User: How can a nanobody grip a surface where exposed hydrophobic side chains lie right beside charged ones? My target is designated thioredoxin.

Target sequence: MKFEQPDDIQLDGLAERLDGLEETWGNALEKNLIEMNLDPNLKHSVIFIDNLETRVFCCEECDHWRRVEIRVYNEIADRKMCEDCDENY

Starting nanobody: QVQLVESGGGLVQAGDSLRLSCAASGLTFSITRMGWFRQAPGREREFVASIFWDGFTSYGTDSVKGRFAISRDNAKNTMYLQMNSLKPEDTAVYYCAAAVKLPTGVYDEYWGQGTQVTVSS

This is the structural model for those sequences.
């Protein structure tokens, strides 16, 4: 299965739209891909996921989209999360 | 060429556990990310989980959080999906996918043929 990948400008724009949202991974991606006139099936591309997650991630603790720069490893939970959630441990 | 082979599927009862494996083989490659997807008959394919080479994980649906856990063994180029507390709603064909960098600079994704998981009530 092959997908036409967004360029860096499109990925940066998508990350800006996602940053701060409180939505599930699938819903957030589908809505915003469609609004940017990108293929919503990109959410099924591991290359796309790889490229997007150099910019933003969906924090599993709070279900908010955050910039990767605030992603930290939490030893108590044994997983990565955003800095705000990490401070609650 | 890179080949992905899923294993570990089967028929189980609700509440049971299964562990799926996805092994990557072939000549000279580097895997940045691997992921699990599933598709039930008549339904759209659904993202389940992915794992980056450094161990960072992402999960696609709230219904699997806390019950499914993805992991990988980079030495074996193998990814696992531990599925606990299985429900009939988890019945699907589970596919693995991998983002692969070849020495030529080609960056492409590969898919397995899928493994059936059936959960009876």

Reply: It has to cover the greasy groups while giving partners to any charges it buries. All structures and binding effects here are computed predictions, with nothing measured. Numbering is sequential along each chain, not an antibody scheme, and residues are the binder's unless marked as the target's.

Initially, F37, F47, A97 and A99 cover a patch around target V46, I47 and I49. Beside it, R33 in CDR1 forms salt bridges with target D50 and E53, while F56 in CDR2 rests against target F57, R71 and K80.

User: Take that as the working design. Judge R33E+D108F: does binding drop?

Reply: Yes, predicted binding drops steeply. The replacements remove the salt bridges from R33 to target D50 and E53 and from D108 in CDR3 to target K2. No reliable pose emerges, so repulsion between E33 and the target's acids is only an inference.

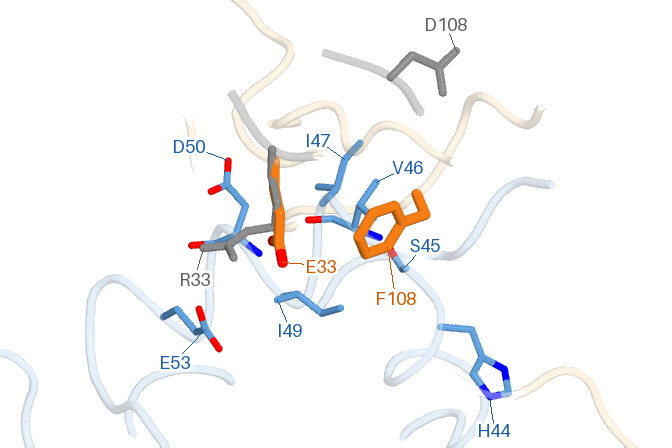
R33E+D108F overlaid on the earlier pose near target I47, D50 and E53, with old side chains gray, new ones orange and target residues blue. Dashes in these pictures mark polar contacts in a single prediction; only those that persist from model to model count as bonds in the text.

User: Explain what F56W+A97D does to binding.

Reply: It impairs predicted binding. F56 lies against target F57, R71 and K80, and A97 in CDR3 against target V46, but their successors cannot be placed confidently. Burying aspartate beside valine may be costly, though neither replacement is isolated.

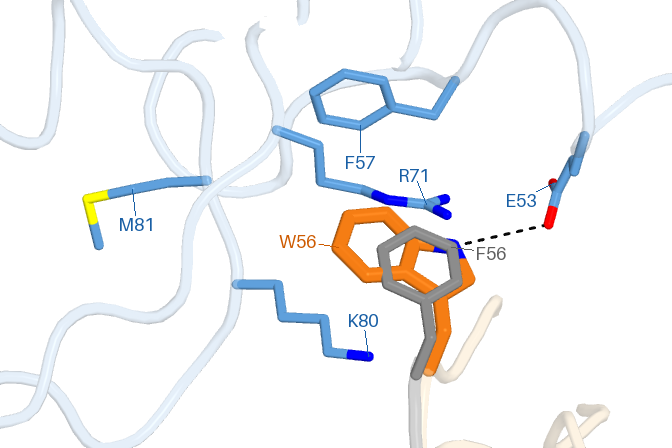
F56W beside target F57, R71 and K80.

User: Can F56Y+Y59F out-bind the working design?

Reply: No, it is predicted to fall short. CDR2 gains a hydroxyl at 56, which faces target F57, R71 and K80, and loses one at 59, which faces target E60. The new geometry is uncertain, leaving the decline unexplained.

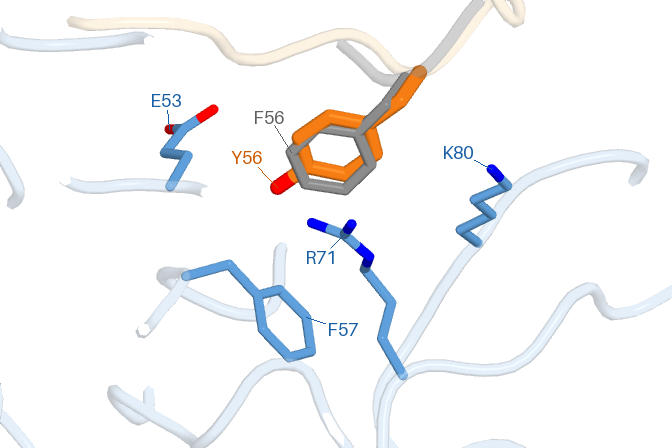
F56Y near target F57, R71 and K80.

User: I need a binder at least as good as the working design. Does F56W+A99P clear that bar?

Reply: Yes, and it is predicted to surpass it, so both replacements carry forward. W56 keeps target F57, R71 and K80 as partners, while P99 in CDR3 adds target D50 to alanine's V46 and I47. A broader ring and a stiffer loop may each help. Meanwhile, T32 and F52 lose contacts with target D50, and a backbone hydrogen bond to target H44 passes from R45 to F47.

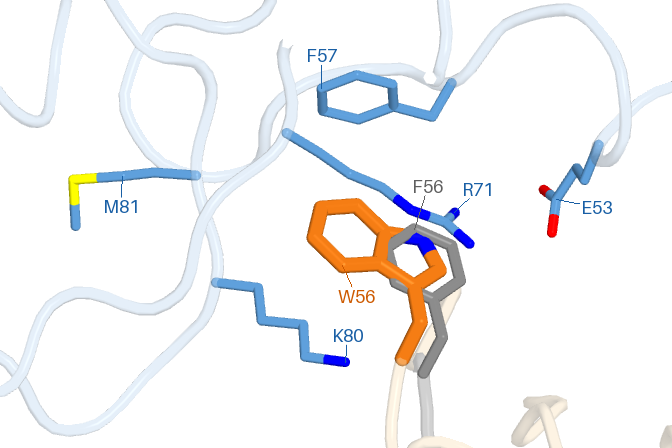
F56W with target F57, R71, K80 and M81.

User: Judge G35L+Y59F: does binding drop?

Reply: No, modelled binding climbs, and this becomes the working design. Where glycine has no steady contact, L35 in CDR1 reaches target I49, and F59 meets target E60 just as tyrosine does. Framework W111 gains target V46, while P99 loses target I47. Leucine plausibly fills a hydrophobic gap, though the gain belongs to the pair.

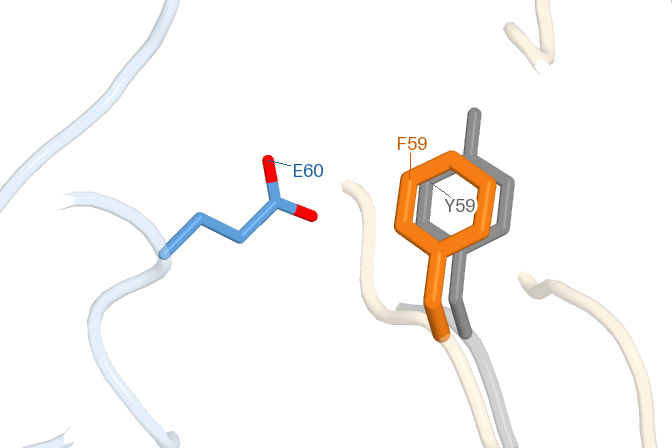
Y59F beside target E60.

User: What does Y107F+E109P do to binding?

Reply: It severely impairs predicted binding. In CDR3, Y107 lies on target I47 and hydrogen-bonds to target D50, while E109 rests on target V46 and I47. Phenylalanine cannot make that bond and proline may distort the loop, but there is no dependable pose to show whether either matters.

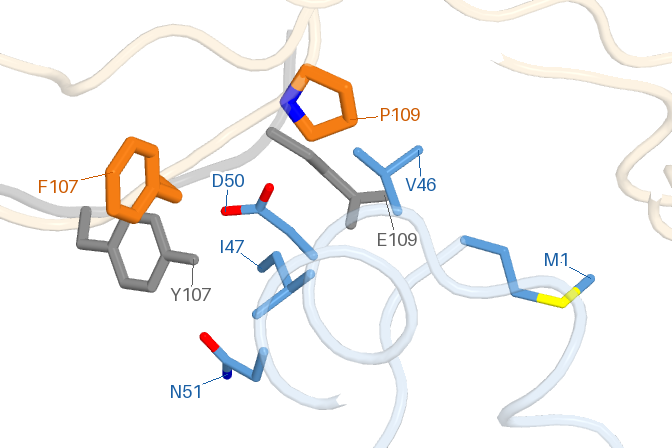
Y107F+E109P near target V46, I47 and D50.

User: Can A98G+P99T out-bind the working design?

Reply: No, the prediction puts it far behind. G98 loses alanine's faint touch on target V46, and T99 only grazes target V46 and D50, where proline sits snugly. Contacts with target E60 and M81 also disappear elsewhere. A more flexible CDR3 may seat the binder less well.

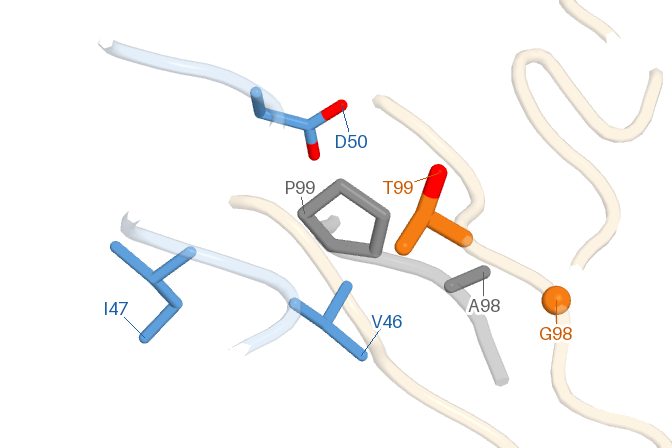
A98G+P99T beside target V46, I47 and D50.

User: I need to at least match the working design. Does F52S+Y107M manage that?

Reply: Yes, it surpasses it by a wide predicted margin and becomes the working design. S52 in CDR2 gives up phenylalanine's slight contact with target D50 and R71. M107 merely brushes target I47 and D50, without tyrosine's hydrogen bond. L35 gains target V46, but D54 loses its salt bridges to target R71 and K80. These changes, mostly losses, do not readily explain the improvement.

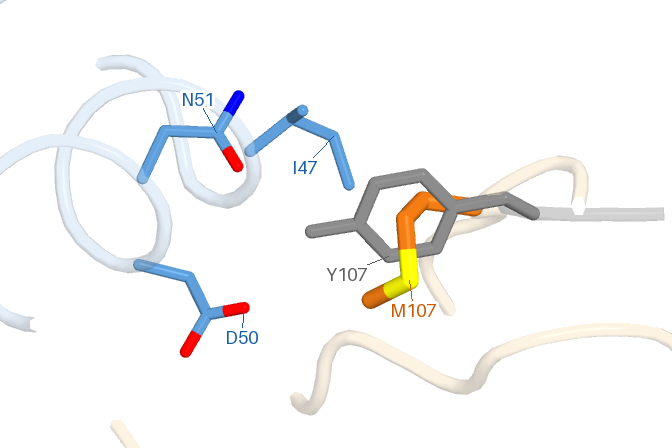
Y107M near target I47, D50 and N51.

User: Judge D54W+W56Q: does binding drop?

Reply: Yes, computed binding drops sharply. W54 lies against target R71 and K80, where aspartate only skims the lysine. However, W56 by now spans target F57, R71, V72, K80 and M81, and Q56 retains only the phenylalanine. A nearby tryptophan apparently cannot substitute for one at 56.

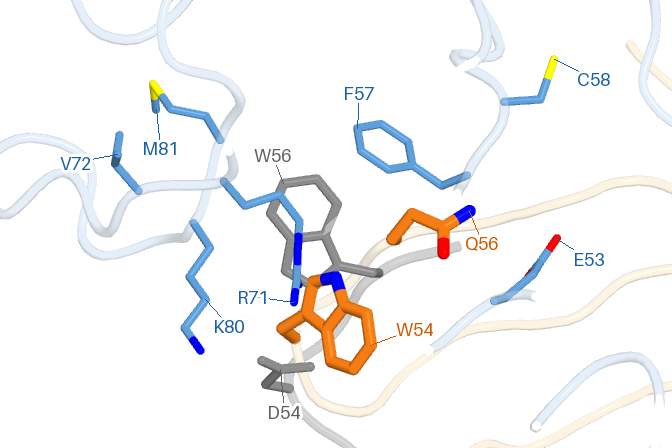
D54W+W56Q among target F57, R71, V72, K80 and M81.

User: Explain how R33Y+S58Y affects binding.

Reply: It greatly weakens predicted binding. Y33 hydrogen-bonds to target E53 but lacks arginine's salt bridges to target D50 and E53. In CDR2, Y58 trades serine's hydrogen bond to target E53 for packing against that residue and target F57. Added aromatic contact seems a poor exchange for charge pairing.

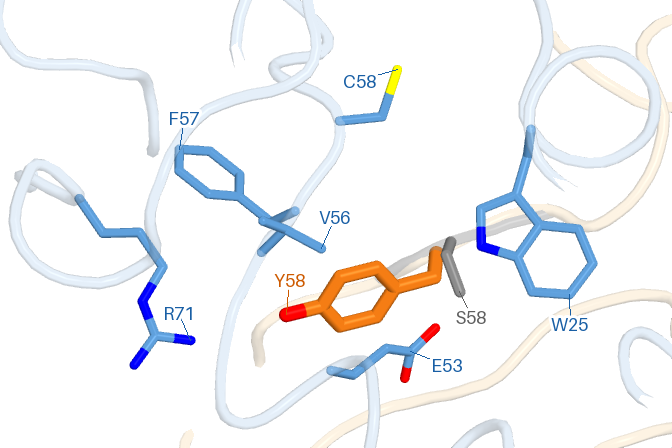
S58Y beside target E53 and F57.

User: Can L35G+W56R out-bind the working design?

Reply: No, it is expected to fall far short. It removes the leucine covering target V46 and I49, along with the ring spanning the patch around target F57 and R71. Its pose is unresolved, but losing hydrophobic cover in both places is a plausible cause.

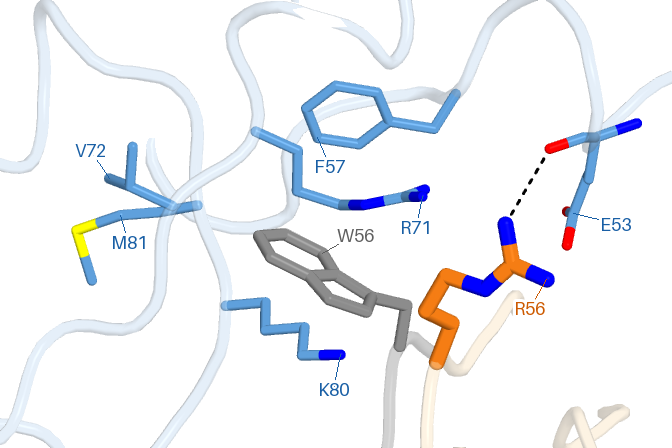
W56R near target F57, R71 and K80.

User: My bar is still the working design. Does R33F+G55N clear it?

Reply: No, predicted binding falls far below it. F33 contacts target I49, D50 and E53, but cannot form arginine's salt bridges. N55 in CDR2, like glycine, hardly reaches target K80. Covering the acids without a countercharge is probably expensive.

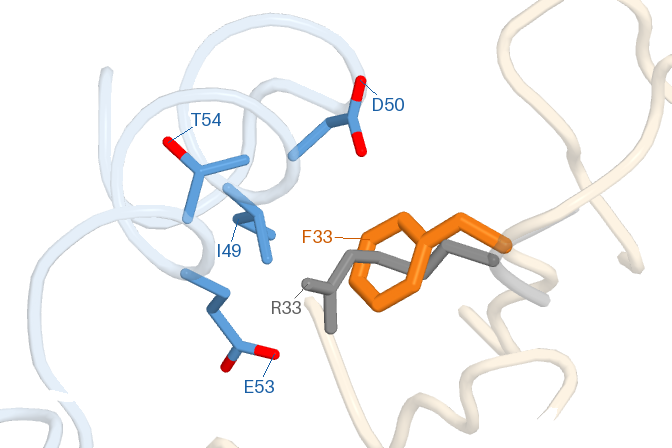
R33F beside target I49, D50 and E53.

User: Judge P99A+M107Y: does binding drop?

Reply: No, it holds about steady in the prediction, and the working design stays. A99 keeps target D50 but loses target V46. Y107 replaces methionine's light touches with packing against target I47 and hydrogen bonds to target D50 and N51. The reversions may offset each other, or both may matter little, which would point to F52S for the earlier large gain.

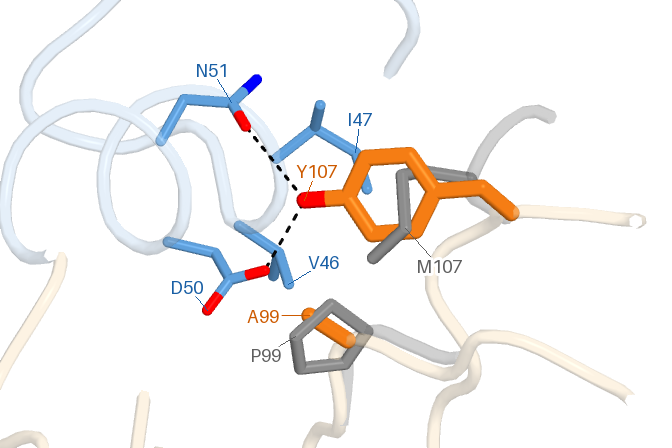
P99A+M107Y with target V46, I47, D50 and N51.

User: Explain what P99R+D108Y does to binding.

Reply: It badly impairs modelled binding. P99 fits against target V46 and D50, while D108 only skirts target K2 and I47. Arginine might be too bulky at 99 despite the nearby acid, but without a trustworthy pose that is conjecture.

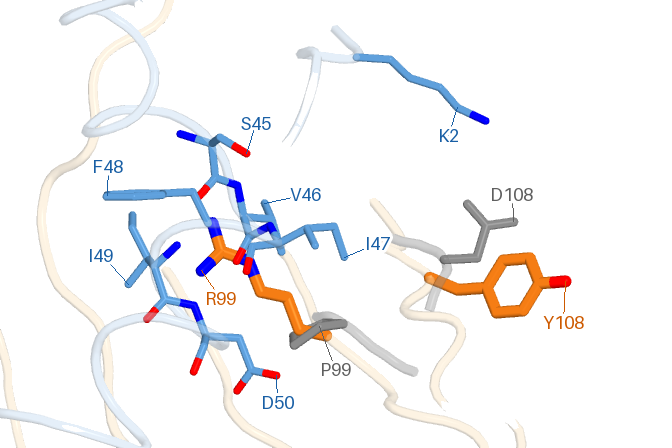
P99R+D108Y overlaid on the earlier pose near target K2, V46, I47 and D50.

User: Can W56R+K101L out-bind the working design?

Reply: No, it falls far short in the prediction. R56 touches target F57, V68 and R71 and hydrogen-bonds to the backbone of target E53, but loses tryptophan's reach to target V72, K80 and M81. It also brings positive charge close to target R71. Position 101 in CDR3 has no steady contact either way, so 56 is the likelier cause.

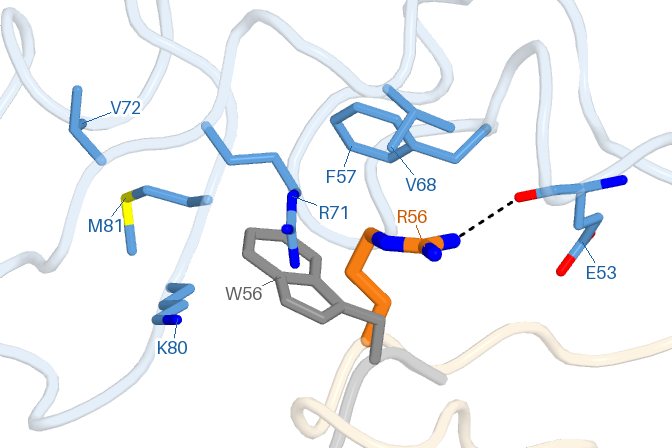
W56R among target E53, F57, V68 and R71.

User: I need nothing weaker than the working design. Does W56F+E109D qualify?

Reply: No, it is predicted to fall short. F56 keeps target R71, V72 and K80 but loses target F57 and M81. D109 retains target V46, adding target I47 and a salt bridge to target K2. Those gains may not repay the smaller ring's lost coverage.

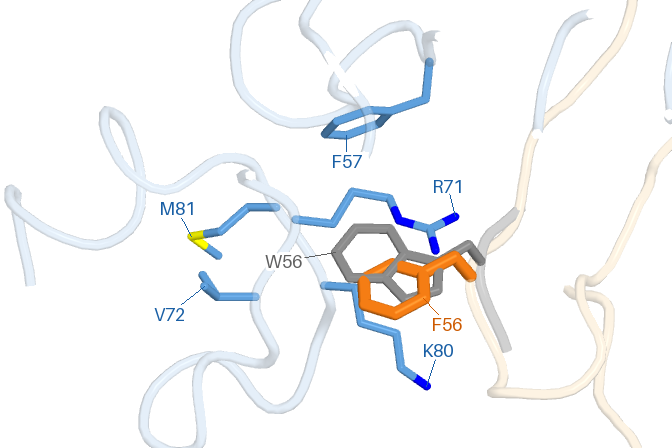
W56F with target F57, R71, V72, K80 and M81.

User: Judge R33K+W56F: does binding drop?

Reply: Yes, predicted binding drops heavily. K33 still touches target D50 but forms a salt bridge only with target E53, and F56 retains just target R71 and K80. This candidate fares worse than the previous one, hinting that arginine's broad, forked head serves both acids better than lysine's amine, though the two also differ at 109.

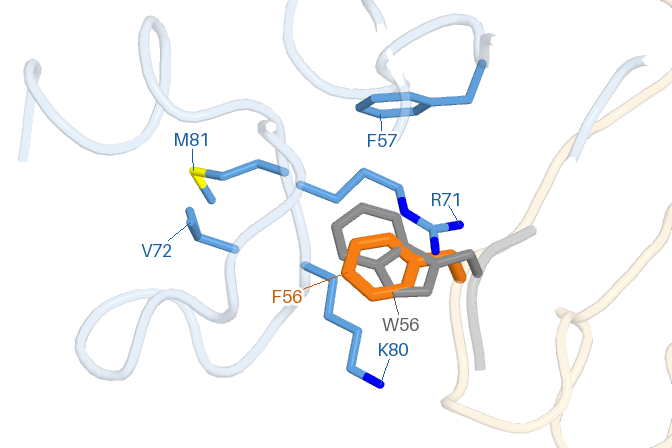
W56F near target F57, R71 and K80.

User: What does W56E+E109W do to binding?

Reply: It strongly impairs computed binding. The ring spanning the patch around target F57 gives way to an acid, and a bulky ring replaces the glutamate against target V46. No convincing pose is found, but any attraction to target R71 and K80 appears insufficient to rescue the pair.

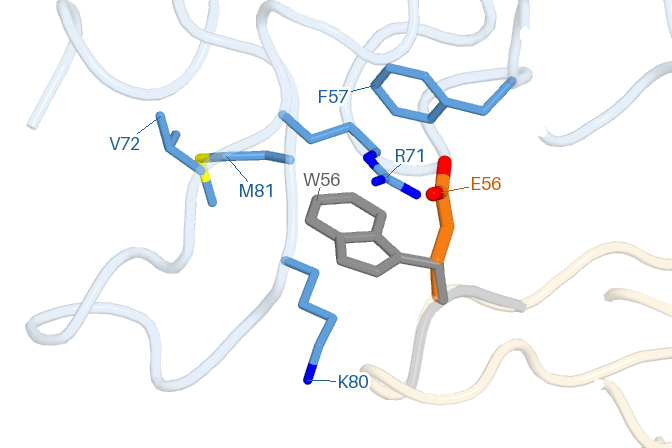
W56E overlaid on the earlier pose near target F57, R71 and K80.

User: Can R33S+E109I out-bind the working design?

Reply: No, it is predicted to trail far behind. I109 adds target I47 to glutamate's contact with target V46. However, S33 scarcely reaches target D50, arginine's salt bridges vanish, and P99 also loses target D50. Lost charge pairing again seems the likeliest reason.

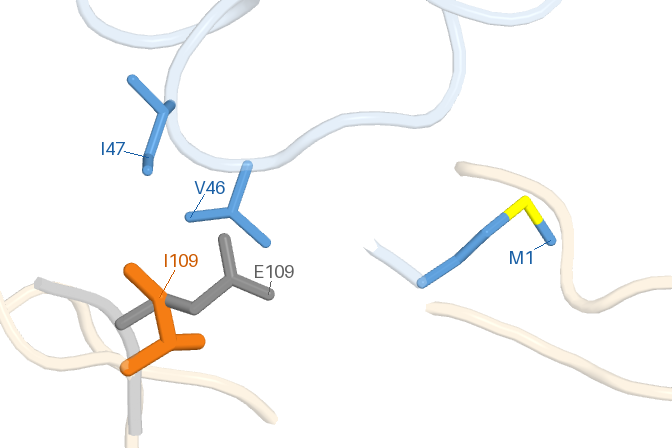
E109I beside target M1, V46 and I47.

User: Which design comes out best overall?

Reply: The one carrying G35L+F52S+F56W+Y59F+A99P+Y107M. It is predicted to bind far better than the start, with a confidently modelled interface.

Final sequence: QVQLVESGGGLVQAGDSLRLSCAASGLTFSITRMLWFRQAPGREREFVASISWDGWTSFGTDSVKGRFAISRDNAKNTMYLQMNSLKPEDTAVYYCAAPVKLPTGVMDEYWGQGTQVTVSS

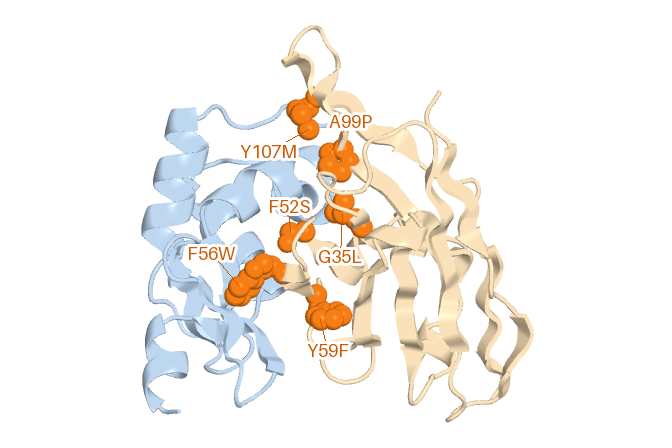
The whole final complex, with the target pale blue, the binder pale orange and side chains that differ from the start as orange spheres.

User: What does this target want from a binder?

Reply: The predictions favor two areas of packing with charge pairing between them, although paired replacements make each position's role an inference. L35, F37, F47, P99 and W111 give nonpolar cover around target V46 and I49, with E109 alongside. At 56, a large aromatic side chain, preferably tryptophan, spans target F57, R71, V72, K80 and M81. Arginine at 33 pairs with target D50 and E53, supported by a hydrogen bond from S58 to the latter. Further out, T57 hydrogen-bonds to target E60 and K65 pairs with target D63.

The predictions also favor small serine at 52 together with methionine at 107, though tyrosine at 107 with alanine at 99 does about as well. They argue against replacing R33, even with lysine, putting charged or smaller side chains at 56, and adding charge at 97 or 99 or loosening 98 and 99 together. Extra contacts elsewhere are not predicted to make up for losing R33 or W56.